# Side-chain recognition between a minibinder and an N-acetyltransferase

The target is an N-acetyltransferase from Actinomycetes.

Target sequence: MLRALRGTPAERESPLHVWACGPGGELAGGLVGHTWTAWLHVAHLWVDARHRGAGLGSRLLAEAERVARDERGCTRVRLETWDFQAPGFYRRHGYEVVCVIEDYPPGITEYTLTKRLTHEPG

Starting binder sequence: SNVFQIVTTEINYKLYIAVAIKMIGSMLEENREKLGGDYKDLLSLHEKQSKELKELLKKYEGAGEEEKKILSKVIKSRVEEHLEIKKLII

All structures and binding effects described here are computed predictions, not experimental measurements.

## The binder's helices

The first candidate makes the mutation E30→D in the binder's first helix, where the glutamate forms a salt bridge with target R52. Predicted stability is essentially unchanged, and the starting design remains the current lead. Aspartate keeps the bridge, which suggests that the arginine can accommodate a shorter acid.

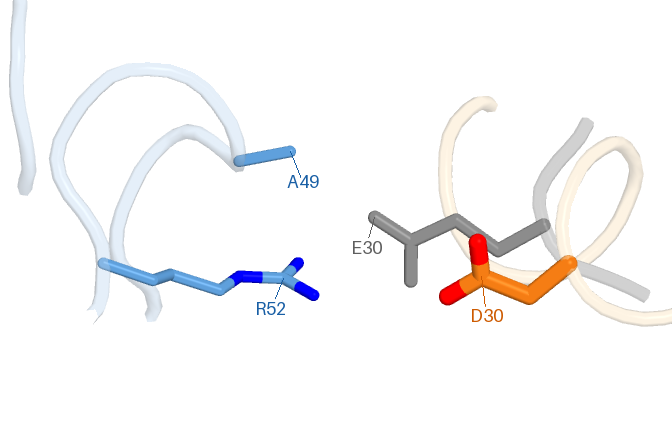
E30→D beside target A49 and R52, with the old side chain in gray, the new one in orange and target residues in blue. Only one of the repeated predictions is pictured each time, with dashes for its possible hydrogen bonds; the text counts only contacts that most of the models share.

In the same helix, Y16→F alters a ring that rests against target H17 and V32. This candidate is level with the current lead by the score and is not kept. Phenylalanine touches the same residues, so the tyrosine hydroxyl seems to contribute little.

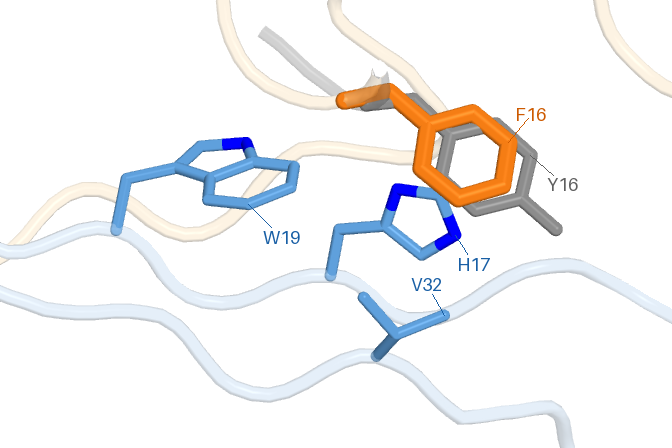
Y16→F with target H17, W19 and V32.

The next candidate combines K76→L, L83→K and K87→S in the third helix. Binder K76 only grazes target E13, whereas L83 lies against target H44 and K87 against target W82. The set is predicted to destabilize the complex and is dropped. No reliable binding arrangement emerges. Placing a charge on H44 or withdrawing lysine's long aliphatic stem from W82 could be responsible, but the effects cannot be separated.

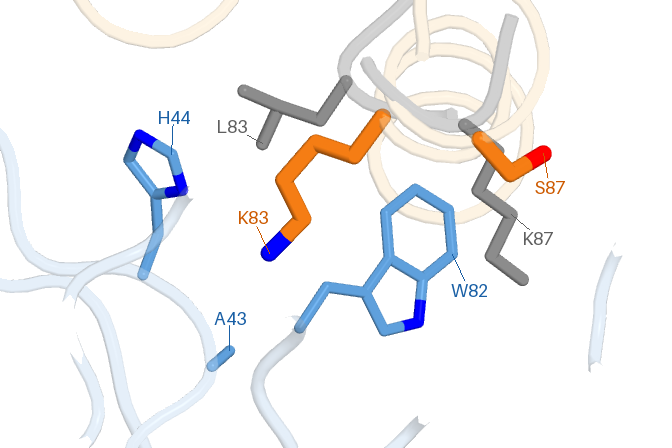
K87→S and L83→K near target A43, H44 and W82.

## The N-terminal strand and the flanks of the interface

F4→Q, K22→R and E30→R are tested together. On the binder's strand, F4 occupies a pocket formed by target G22, A28, H51 and L56; in the first helix, K22 leans on target L27 and W46, and E30 pairs with target R52. The score shows no real difference, and the current lead stands. Q4 leaves the pocket, hydrogen-bonds through its backbone to target C21 and touches target P23. Binder R22 keeps W46 and forms a salt bridge with target D48, while R30 loses the bridge to R52. Gains may offset losses here.

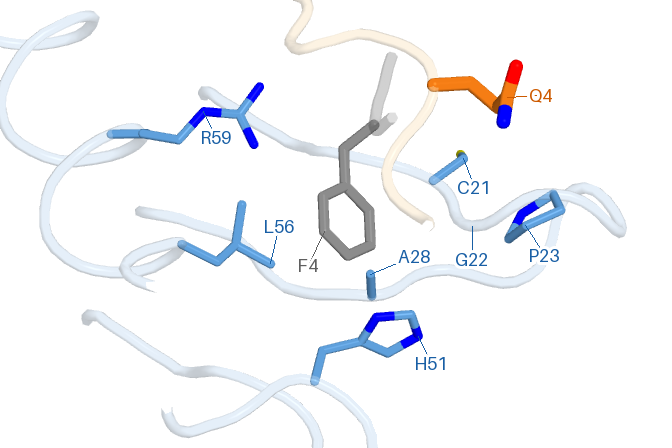
F4→Q among target C21, G22, P23, A28, H51, L56 and R59.

Another candidate carries E10→Q, K22→P and K87→M. Binder E10, in a loop, lightly brushes target residues 14–17 and R72, while K22 contacts target L27 and W46, and K87 contacts target W82. By the score it is far inferior, and it is discarded. The model cannot place this binder with confidence. Proline is the natural suspect, since it lacks the backbone NH needed within a helix, although it is not tested alone.

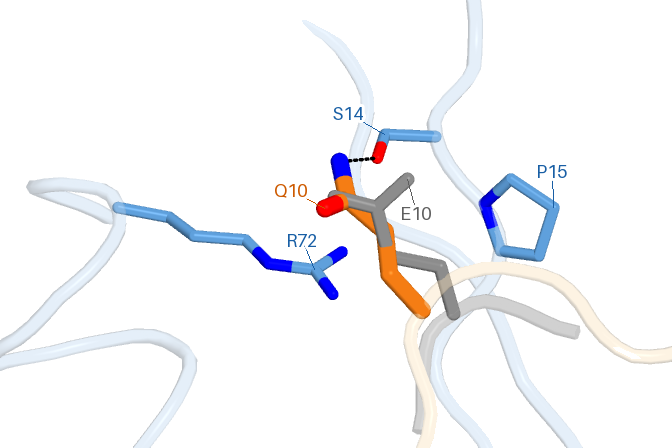
E10→Q near target S14, P15 and R72.

Q5→Y, L15→Q and S26→Y follow. Binder Q5 pairs its backbone with target C21, L15 sits on target W19, and S26 scarcely reaches target W46. Together they leave predicted stability about where it was and are not adopted. Y5 keeps the backbone bond and adds packing on target C21 and G22, Q15 still meets W19, and Y26 lies against target W46 and D48, hydrogen-bonding to the latter. The added contacts bring no net benefit, for reasons the structure does not reveal.

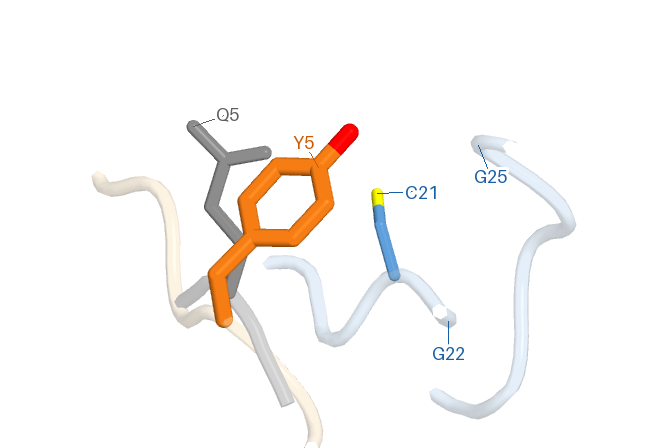
Q5→Y beside target C21, G22 and G25.

Y16→R and E30→A change the binder's ring on target H17 and V32 and its acid facing target R52. The pair is predicted to destabilize the complex, so the current lead is retained. R16 touches H17 but loses V32, and A30 makes no lasting contact. Because an earlier candidate gave up the R52 bridge without net cost, the missing ring is the likelier cause: a charged side chain is a poor cover for valine.

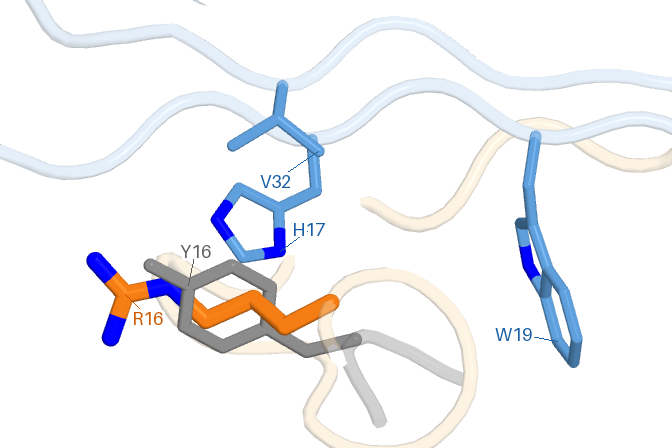
Y16→R with target H17, W19 and V32.

K22→H and I90→R replace the lysine on target L27 and W46 and the binder's last residue, which lies against target W82 and I108. The result is comparable by the score, and neither mutation is kept. Binder H22 retains only W46, and R90 hardly reaches I108, while binder L15 and V19 gain contact with target H17 and V32, respectively. The original contacts at these flanking positions appear replaceable.

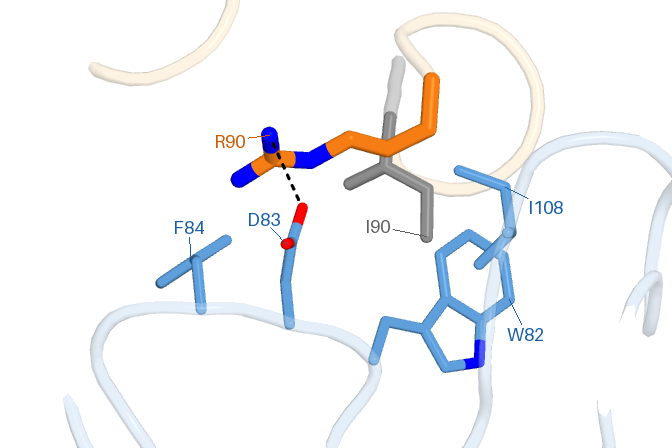
I90→R near target W82, D83, F84 and I108.

## Along the edge of the target's sheet

T8→D changes a strand residue that packs against target V18 and V67 and hydrogen-bonds to target E63. This single mutation is predicted to stabilize the complex greatly, and the candidate becomes the current lead. D8 forms a salt bridge with target R72, the binder shifts, and its F4 loses contact with target G22, A28 and H51. A carboxylate would be ill suited to sitting among valines and beside a glutamate, so it may drive the strand into a different placement. The gain could come from that rearrangement as much as from the bridge.

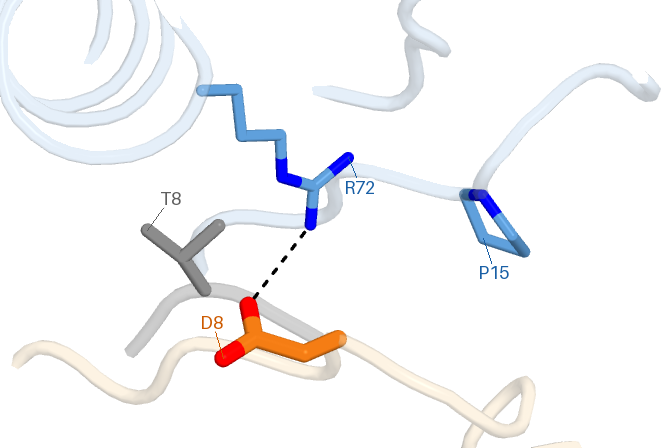
T8→D with target P15 and R72, the old binder overlaid on the new pose.

On this background come V3→A and L15→F. Binder V3, just before the strand, now makes a backbone hydrogen bond with target C21, and L15 rests on target W19. The candidate is inferior by the score and is set aside. A3 loses the bond and only skims target C21, G22 and P23, while F15 spreads across target W19, C21 and L27. A looser strand end may outweigh the extra packing, or the larger ring may fit awkwardly.

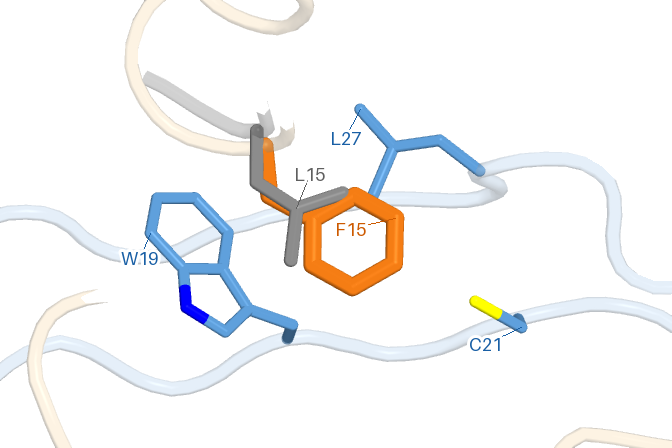
L15→F against target W19, C21 and L27.

S1→A and I6→T alter the binder's first residue, which grazes target C21, G22 and P23, and a strand residue now packed against target E63 and V67. Predicted stability holds steady, and the current lead is unchanged. A1 only brushes target H51. T6 gives up the side-chain packing but bonds through its backbone to target W19, and binder Q5 settles against target A20 and R59. The strand seems able to trade one set of contacts for another.

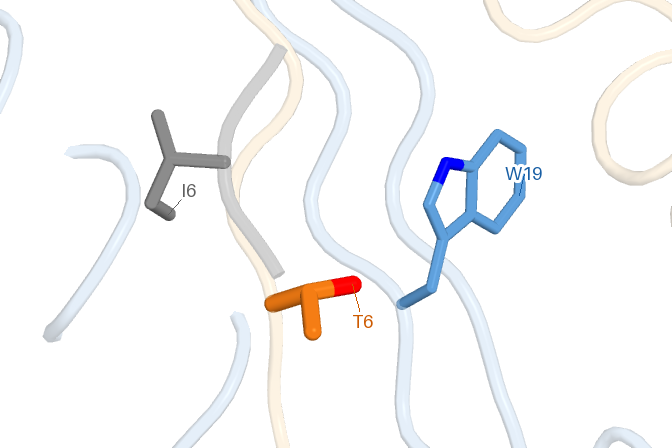
I6→T beside target W19, the old binder overlaid on the new pose.

The next candidate joins V3→F, at the residue backbone-bonded to target C21, with L83→F, at the residue lying on target H44. It is far superior by the score and takes over as the current lead. F3 fills the pocket of target G22, A28, H51 and L56 that binder F4 originally occupied. F83 stays on H44, and binder V7 gains packing on target V67. Refilling the pocket is a plausible explanation, though neither mutation is tested alone.

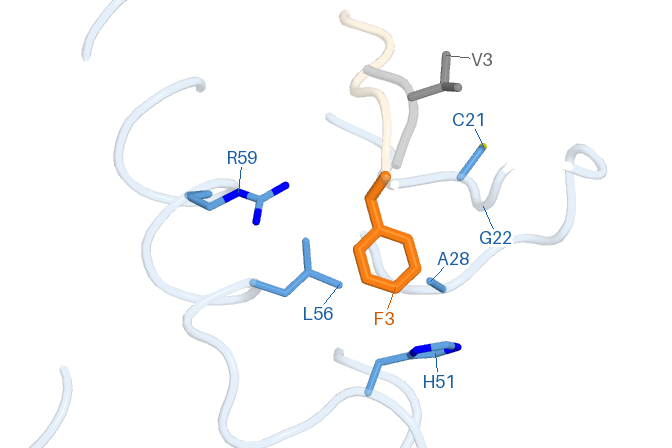
V3→F among target C21, G22, A28, H51, L56 and R59, the old binder overlaid on the new pose.

## The face around target W19, H44 and W46

F83→Q replaces the binder's ring on target H44 with an amide. A large destabilization of the complex is predicted, and F83 stays. Glutamine still packs against H44 and even hydrogen-bonds to it, while elsewhere binder S26 gains a hydrogen bond to target W46 and D8 loses one to target W19. The site probably needs nonpolar surface, and a new hydrogen bond may not repay the cost of stripping water from an amide.

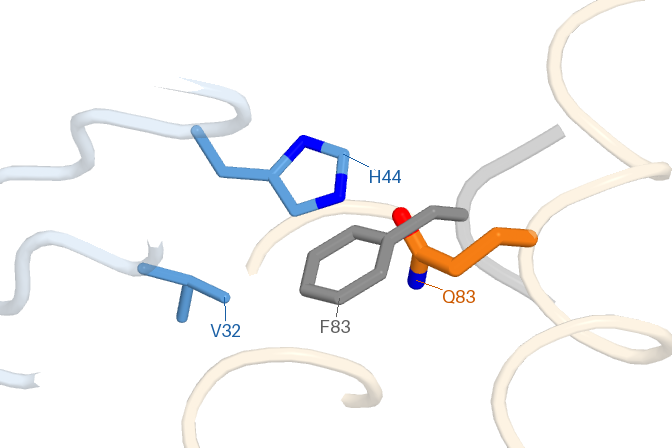
F83→Q with target V32 and H44.

Q5→I, V19→F and E81→N are introduced together. Binder Q5 now makes only glancing contact with target V18, W19, R59, L60 and E63; V19, in the first helix, touches target W19, L27 and W46; and E81, in the third, has no persistent partner. The combination is predicted to stabilize the complex, and all three mutations pass into the current lead. I5 packs against target A20, R59 and E63. F19 keeps the valine's partners and extends to target G29, G30, V32 and H44, where the glycines leave room for a ring to lie close to the sheet. N81 remains out of contact, so better filling at positions 5 and 19 is the likely source, in unknown proportions.

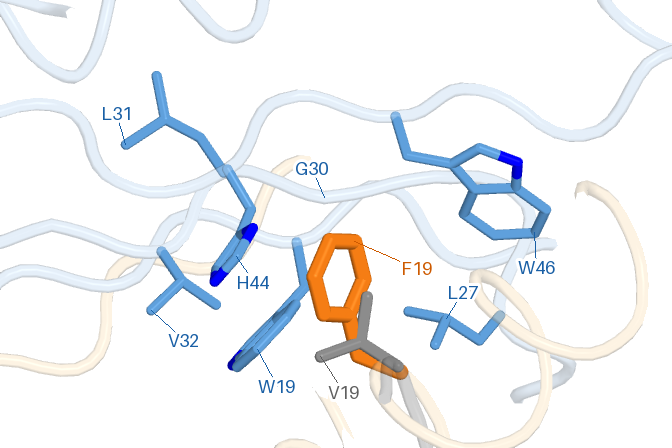
V19→F over target W19, L27, G30, L31, V32, H44 and W46.

D8→N and F83→L come next. In the current lead, binder D8 pairs its backbone with target H17 and hydrogen-bonds to target W19, while F83 covers target H44. The score is about the same, and the mutations are not retained. N8 preserves both bonds and L83 preserves the packing. At this stage, apparently, position 8 needs no charge and position 83 no aromatic ring.

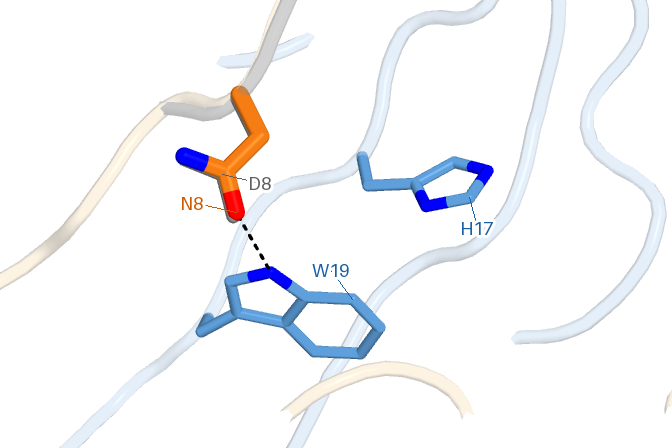
D8→N with target H17 and W19.

## The ends of the strand and the helical rim

F3→N, F4→D and D8→T all fall on the binder's N-terminal segment. F3 fills the pocket by target H51 and L56, F4 pairs with target C21 and covers target G22 and P23, and D8 bonds to target H17 and W19. Little change in stability is predicted, and the current lead stays. N3 vacates the pocket but makes a backbone hydrogen bond to target R59, D4 keeps the C21 pairing, and T8 keeps both bonds while packing on W19. The contacts do not fully explain why losing both rings costs so little, but backbone pairing and the remaining packing may now suffice.

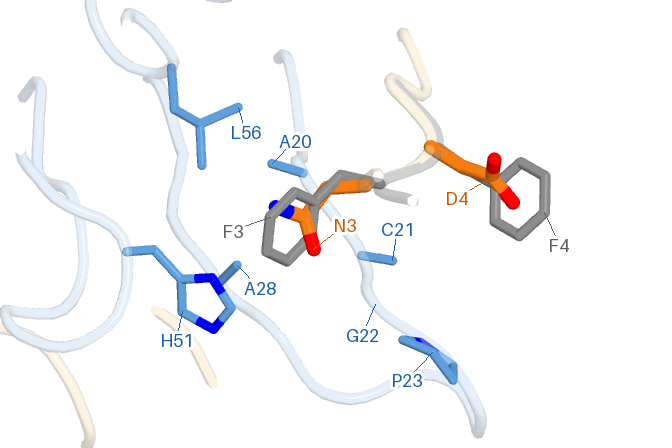
F3→N and F4→D near target A20, C21, G22, P23, A28, H51 and L56.

F4→Y and L15→V modify the binder's ring over target G22 and P23 and its leucine on target W19. This candidate neither gains nor loses appreciably by the score and is not taken forward. Y4 keeps the backbone bond to target C21 and packs on C21 and G22, while V15 still reaches W19. Both positions seem tolerant of modest changes.

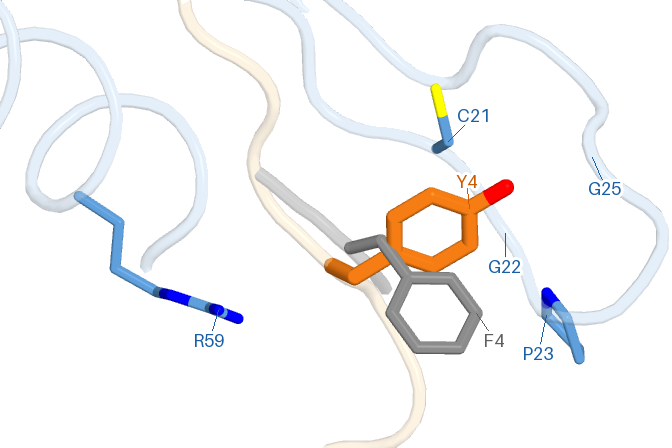
F4→Y with target C21, G22, P23, G25 and R59.

A18→S and F83→M affect a first-helix residue that just brushes target L27 and the ring on target H44. Their predicted effect on the complex is negligible, leaving the current lead in place. S18 remains peripheral, M83 packs on H44, and binder K86 regains a hydrogen bond to that histidine. Methionine's acceptance, like leucine's, suggests that nonpolar character matters more than exact shape at position 83.

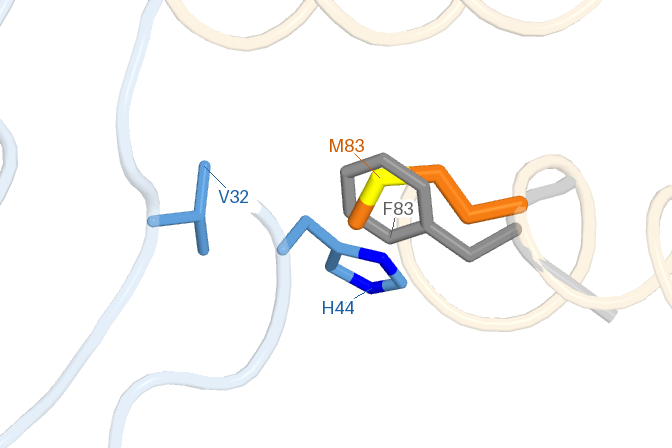
F83→M with target V32 and H44.

## What this target asks of a binder

The best design overall carries V3→F, Q5→I, T8→D, V19→F, E81→N and L83→F. It is far superior to the start by the score, and its interface is predicted with confidence.

Final binder sequence: SNFFIIVDTEINYKLYIAFAIKMIGSMLEENREKLGGDYKDLLSLHEKQSKELKELLKKYEGAGEEEKKILSKVIKSRVENHFEIKKLII

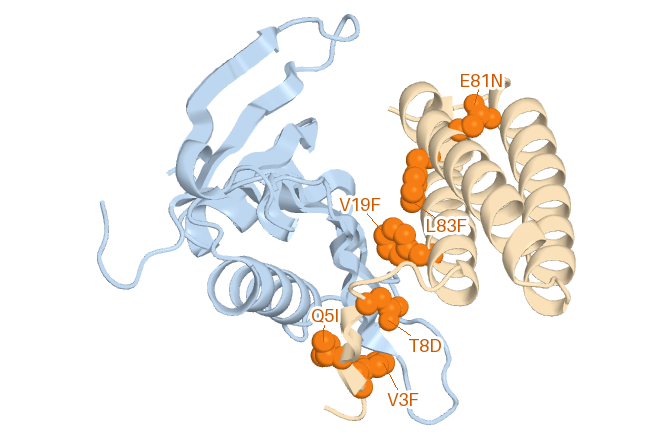
The final complex, with the target in pale blue, the binder in pale orange and side chains that differ from the start as orange spheres.

The predictions favor a binder strand whose backbone at positions 4, 6 and 8 pairs with target C21, W19 and H17, with nonpolar side chains at 5 and 7 facing the target's helix from R59 to V67. Aspartate at 8 gives a large predicted gain as the binder shifts, although asparagine and threonine serve later. Phenylalanine at 3 fits the pocket by target H51 and L56 but appears dispensable once the rest is in place.

On the binder's helices, the predictions favor a broad ring at 19 over the sheet between target W19 and W46, tyrosine or phenylalanine at 16 on target H17 and V32, and phenylalanine, leucine or methionine at 83 on target H44. Positions 4, 22, 26, 30 and 90 accept varied side chains.

The clearest thing to avoid is a polar residue at 83. Arginine at 16, proline within the first helix, and alanine at 3 with phenylalanine at 15 are also suspect, though each appears only in a combined candidate. Extra contacts alone do not ensure a more stable predicted complex.